The target is the damage-inducible protein DinB from Bacteroidota: MKPFFQDIFKYHHHFNQQLADLFIAEKKRISARTIPLFSHIVNAHQIWNSRILDLTPFGVHQIHTLDNCKEIDRTNLADTLHVLADFALDTPISYKNSKGDAFVNSVQEILFHVANHSTHHKGQLISDLRQQGIEPPVTDYIFYKR

The starting antibody Fv, with its heavy chain (HC) and light chain (LC) each numbered sequentially, is: VH: QVQLQESGPGLVKPSETLSLTCTVSGFSVSIAVLHWVRQAPGKGLEWLGVIGPRNRTNYNTPFTSRLTISVDTSKNQFSLKLSSVTAADTAVYYCAREEDKALDHWGQGTLVTVSS VL: EIVLTQSPDFQSVTPKEKVTITCRASQSVVIALHWYQQKPDQSPKLLIKHASTLESGIPSRFSGSGSGTDFTLTINSLEAEDAATYYCQQNFDKISTFGQGTKLEIK

Predicted starting complex, target first:
């Protein structure tokens, strides 16, 4: 399972970098919600890494420049690879949400959530690109593995 | 074969800096989460602080002005410096590794006595 | 700071008895509570992590339970070698803390 998660997060990193480069190149044409949505993808990844690694989390809706999103994405991959190296996938992680409510989830559940959440919001970004007449990258995981 | 070993002077004068080194084997300090814990004679365990990846540290509140924990990746060591010591700092000092959020491996401990 | 209060501070026990040690946190630590055994002149040894997960190599007579603020370490059928001081530890907050310890002695 760990090599599979490594591959999945490298896949997300690959397309995060490509999308950021495309957004930079097409900055005058991307939708108004593109930077907030892309920021949200990298924020959620960082927040969940921070819960596992006891780091200072970003805000869920914190806005970053596109260049900063690229840097955050690189750090996010490095932190997730660190998690995969140092934690058993079934390790329970105790954490609090923004309201102070307490929860427990395994490392595996958290990592799957991050990957699934990223896929969901990338779908929104792809749809927005098409609506603005910008050709999106082909982000299908199975095509990445070919 | 995870191993941790504390080393340093057993005697430190009041007002000086206590300096200890933890030498580790079987893992790399660069990716590890490492703790210092002490125990005064006849007393319980007292958590001092932790260092994690990218030199992220958290120190117990009474020690924030006096304590420094650091890593030397080239020697696979981490260290503790406690400034302005008094007799109250006399204790056995332990280094310990965190894995899965618990302290799974401990050094054997080293006694440090603060005395003139 | 999350304060951990153990009970009792000291207990004199007979071999084969069931022994219960409690740890109460001043605020919820969910299940981020770990138990250690320390024998005289030795380093602490991890027994139980995440409230109830037995560490590899620890005898099955040791068990842990609880969540939130109230936790219990249980020794079923105490053995002479279990005479030690037991500590709970929370590693939920960025500042970790230990309980004051519970010393078990054999009658």

Nothing here has been measured, and all structures and effects on binding are a model's predictions.

The first mutant changes HC Arg54 to Tyr in CDR-H2, and predicted binding is much weaker. In the parent, meaning the best design so far, the arginine forms a salt bridge with Asp79 on a target helix. With tyrosine, the model cannot place the antibody reliably. Losing the positive charge opposite that carboxylate is the likely cause.

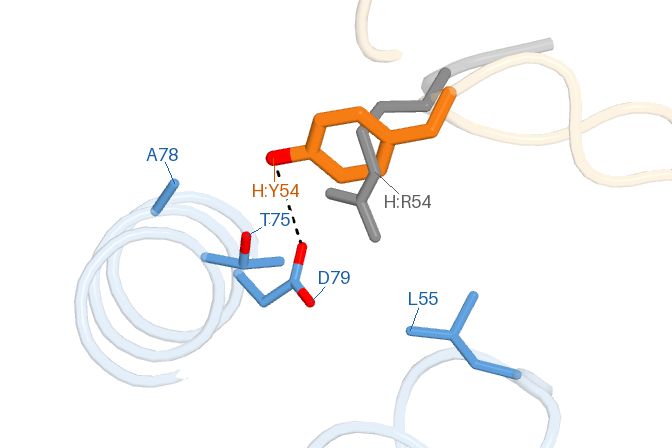
HC Arg54 to Tyr, with the old side chain in gray, the new one in orange, and target Leu55, Thr75, Ala78 and Asp79 in blue. The close-ups each come from a single predicted structure, whose polar contacts are dashed; the text counts only contacts that most of the models share.

LC Val29 to Glu, in CDR-L1, comes out far behind in the prediction. The valine only grazes target Ser94, yet the mutant has no dependable docked structure. So slight a contact does not explain the result, though the valine may help to shape its own loop.

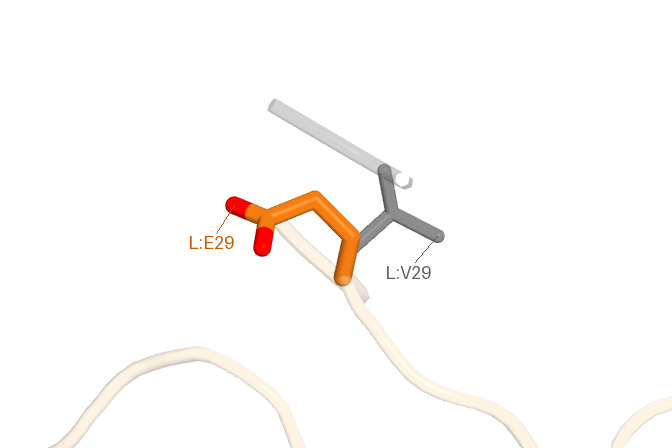
LC Val29 to Glu, with no target residue near enough to be drawn.

In CDR-H3, HC Lys101 to Tyr is computed to be strongly unfavorable. The lysine donates a hydrogen bond to the backbone of target Ile52 and lies against target Phe87. The mutant's binding mode is uncertain, but a rigid ring probably cannot replace a flexible chain with a charged tip.

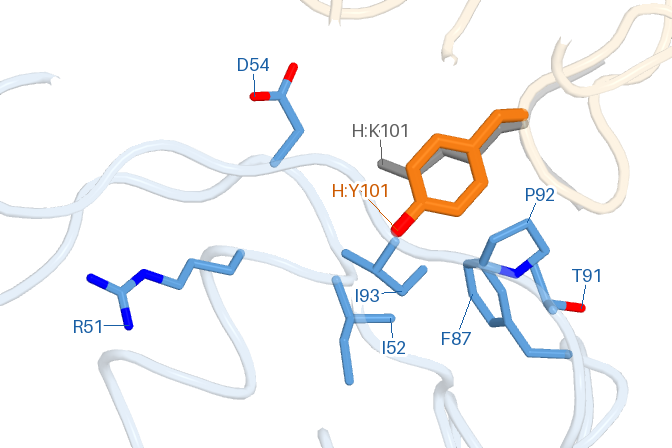
HC Lys101 to Tyr, overlaid on the parent's pose, among target residues including Ile52, Asp54, Phe87 and Ile93.

Changing HC Pro53 to Leu in CDR-H2 makes predicted binding stronger, and this mutant becomes the parent. Proline touches target His82, while leucine keeps that contact and also reaches target Leu53 and Leu55. The longer nonpolar side chain seems to cover this hydrophobic patch better, although releasing proline's backbone constraint could also contribute.

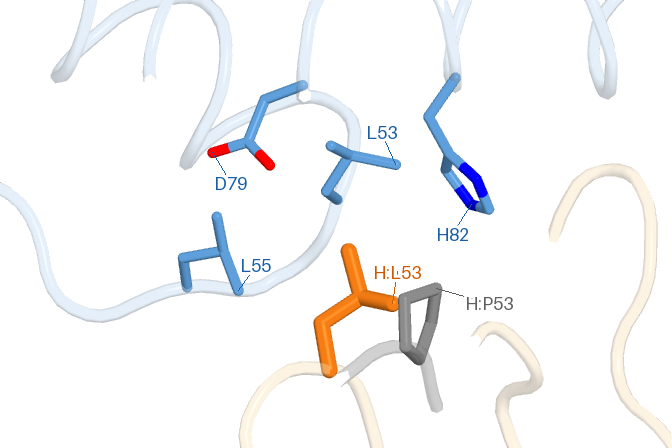
HC Pro53 to Leu beside target Leu53, Leu55, Asp79 and His82.

HC Arg54 to Lys falls far behind the new parent in the prediction. Arginine's salt bridge to target Asp79 gives way to a complex the model cannot settle on. Because lysine is also positive, charge alone appears insufficient. The tyrosine and lysine results together suggest a need for arginine's reach and its flat, hydrogen-bonding guanidinium group.

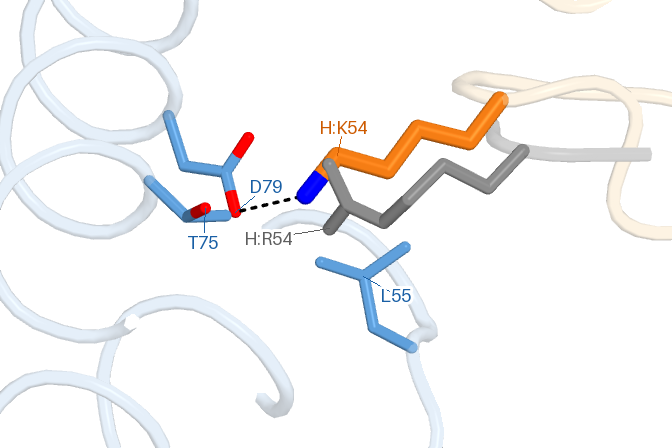
HC Arg54 to Lys, shown with target Leu55, Thr75 and Asp79.

HC Asp100 to Asn, in CDR-H3, is computed to be strongly favorable and is carried forward. Both residues hydrogen-bond to target Thr91, but asparagine adds a bond to the backbone of target Ala88 that the parent lacks. A neutral amide can donate hydrogen bonds and is cheaper to bury than a carboxylate, which may matter near target Asp86. Elsewhere, HC Lys101 gains contact with target Ile93. The mutant leads despite losing the backbone bond from HC Ile31 to target His82, along with the contacts of HC Leu53 with target Leu55 and LC Val30 with target Ser94.

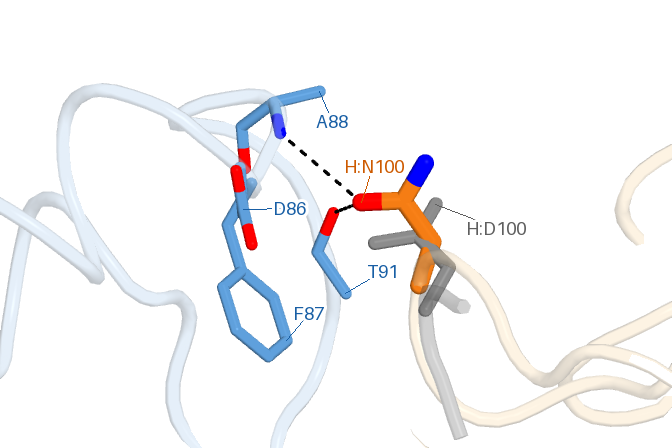
HC Asp100 to Asn near target Asp86, Phe87, Ala88 and Thr91.

With HC Arg56 to Gln in CDR-H2, predicted binding is about the same, so the parent stays. Arginine rests against target Leu55 and hydrogen-bonds to target Thr56 and the backbone of target Asp54. Glutamine keeps only the Leu55 contact, while HC Leu53 shifts from target Leu53 to target Leu55. The bonds to this target loop apparently add little, perhaps because water serves as well.

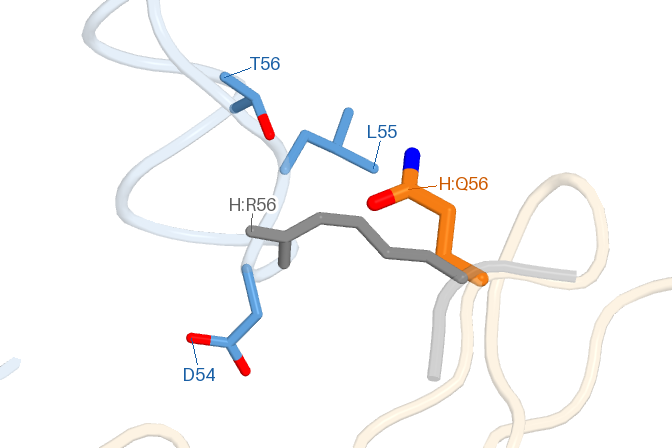
HC Arg56 to Gln alongside target Asp54, Leu55 and Thr56.

Predicted binding is far weaker for LC Phe92 to Lys in CDR-L3. The ring lies across Ser94, Tyr95, Lys96 and Ala102 on the target's strands, and no trustworthy arrangement emerges without it. Lysine presumably gives up that broad contact while bringing a positive charge toward target Lys96.

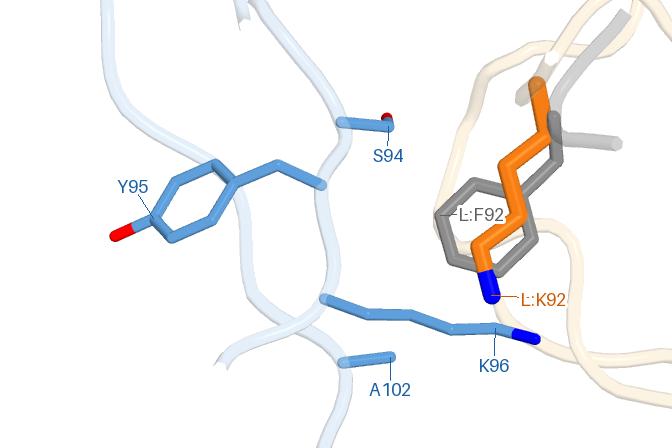
LC Phe92 to Lys, superposed on the parent's pose, with target Ser94, Tyr95, Lys96 and Ala102.

HC Arg56 to Ser comes out roughly level in the prediction and is not kept. Serine loses arginine's hydrogen bonds and only brushes target Leu55. Meanwhile, the HC Ile31 backbone regains its bond to target His82, LC Asp93 forms a salt bridge with target Lys96, and HC Leu53 again trades target Leu53 for target Leu55. These shifts may compensate, but glutamine and serine both point to a tolerant position.

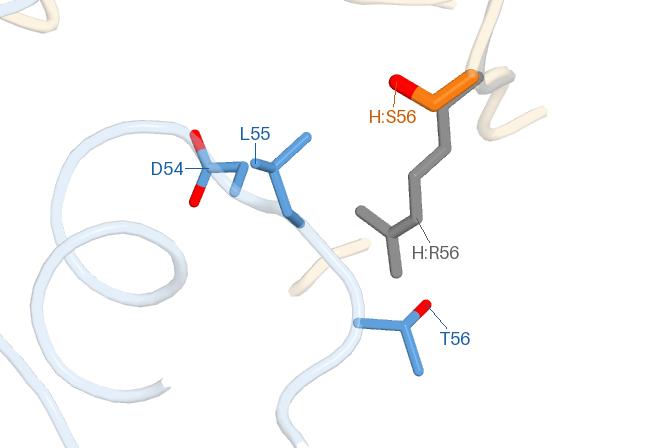
HC Arg56 to Ser next to target Asp54, Leu55 and Thr56.

In CDR-L1, LC Val30 to Asp is computed to be highly unfavorable. Valine sits against target Ala102 and Val104, whereas the mutant's placement is unresolved. A carboxylate would probably have to shed water on this nonpolar strand surface without finding a partner.

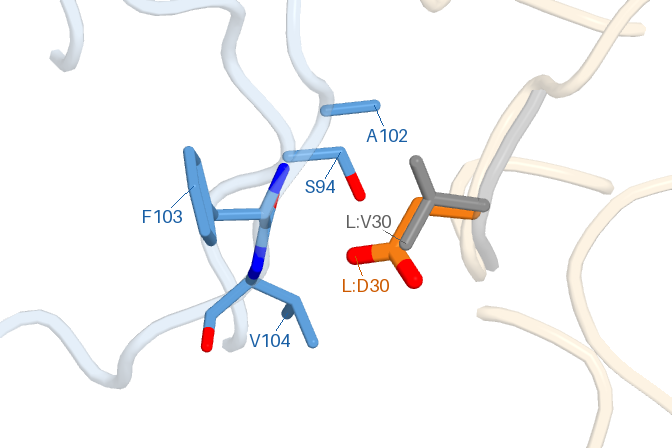
LC Val30 to Asp, laid onto the parent's pose, facing target Ser94, Ala102, Phe103 and Val104.

HC Ile31 to Gly, in CDR-H1, comes out ahead in the prediction and becomes the parent. Isoleucine leans on target His82, while glycine engages it through a backbone hydrogen bond, and HC Leu53 moves from target Leu53 to target Leu55. Removing the side chain may let the backbone approach more comfortably. Some designs with isoleucine make this bond too, so the bond alone may not explain the gain.

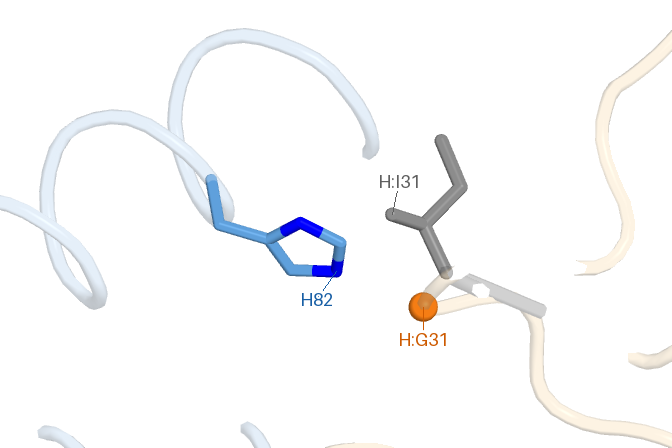
HC Ile31 to Gly beside target His82.

The mutation HC Glu98 to Tyr in CDR-H3 gives weaker predicted binding. Glutamate sits near the like charge of target Asp54, and tyrosine replaces that pairing with a hydrogen bond. HC Leu53 also gains contact with target His82, and HC Lys101 bonds to the backbone of target Arg51, but HC Asn100 loses its close fit against target Thr91. That loss could matter, although the contacts do not clearly account for the outcome.

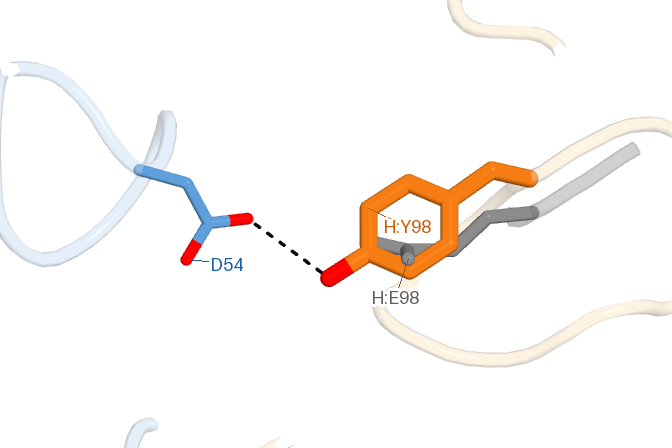
HC Glu98 to Tyr, shown with target Asp54.

LC Val30 to Phe is computed to be strongly unfavorable. Phenylalanine still touches target Ala102 and Val104, but LC Phe92 loses contact with target Tyr95. HC Leu53 regains target Leu53, and HC Glu98 is no longer close to target Asp54. The bulky ring may disturb the neighboring fit, and together with the aspartate result it suggests that this site needs something both small and nonpolar.

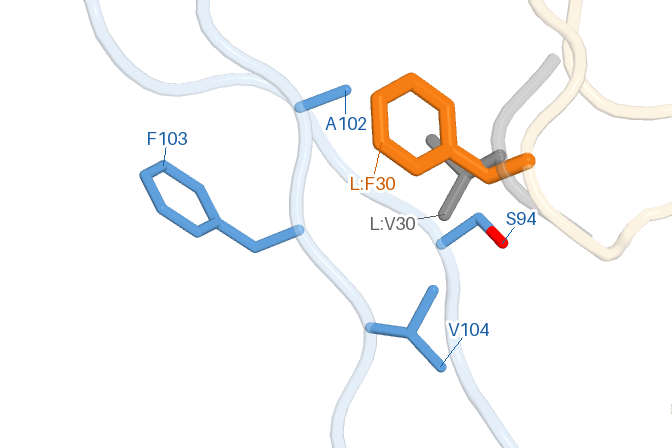
LC Val30 to Phe near target Ser94, Ala102, Phe103 and Val104.

For LC His50 to Ile in CDR-L2, predicted binding is much weaker. Either side chain contacts target Pro92, but the mutant loses the packing of HC Asn100 against target Thr91 and of HC Lys101 against target Ile93. Swapping a flat ring for a branched side chain may therefore unsettle CDR-H3 on the other chain.

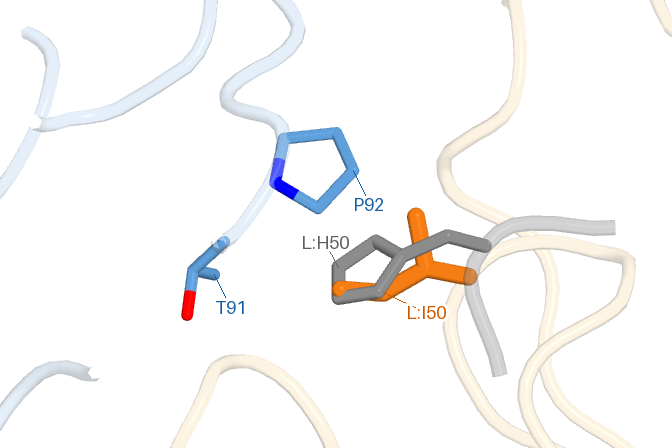
LC His50 to Ile with target Thr91 and Pro92.

The best design of the series carries HC Pro53 to Leu, HC Asp100 to Asn and HC Ile31 to Gly, and it comes out far ahead of the start in the prediction, with a confidently modelled interface: VH: QVQLQESGPGLVKPSETLSLTCTVSGFSVSGAVLHWVRQAPGKGLEWLGVIGLRNRTNYNTPFTSRLTISVDTSKNQFSLKLSSVTAADTAVYYCAREENKALDHWGQGTLVTVSS VL: EIVLTQSPDFQSVTPKEKVTITCRASQSVVIALHWYQQKPDQSPKLLIKHASTLESGIPSRFSGSGSGTDFTLTINSLEAEDAATYYCQQNFDKISTFGQGTKLEIK

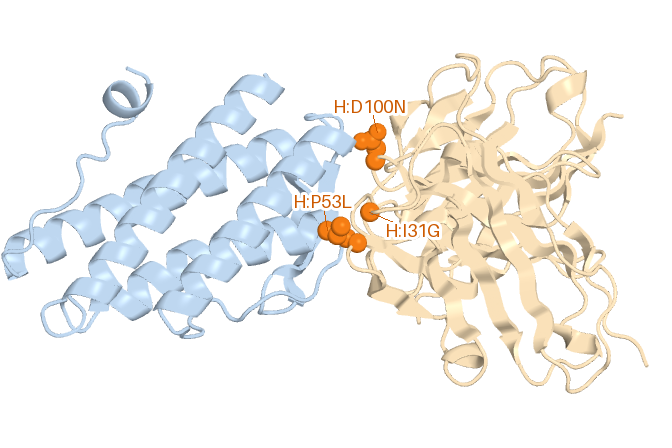
The whole final complex, with the target in pale blue, the binder in pale orange and the side chains that differ from the start as orange spheres.

Against this target's helices and loops, the predictions favor arginine at HC 54 to pair with target Asp79, leucine at HC 53 to cover target Leu55, and glycine at HC 31 with its backbone toward target His82. In CDR-H3 they favor a neutral amide at HC 100 for target Ala88 and Thr91, and lysine at HC 101, which bonds to the backbone of target Ile52, forms a salt bridge with target Asp54 and lies against target Phe87 and Ile93.

Along the target's strands, the preferred LC residues are a compact, nonpolar Val30, a flat His50 and an aromatic Phe92. LC Ile31 also touches target Pro92 and Val104, though no mutant tests it. HC 56 tolerates shorter polar side chains. The predictions argue against the charged replacements tried at LC 29, 30 and 92, bulk at LC 30, isoleucine at LC 50, tyrosine at HC 54, 98 or 101, and even the seemingly conservative lysine at HC 54.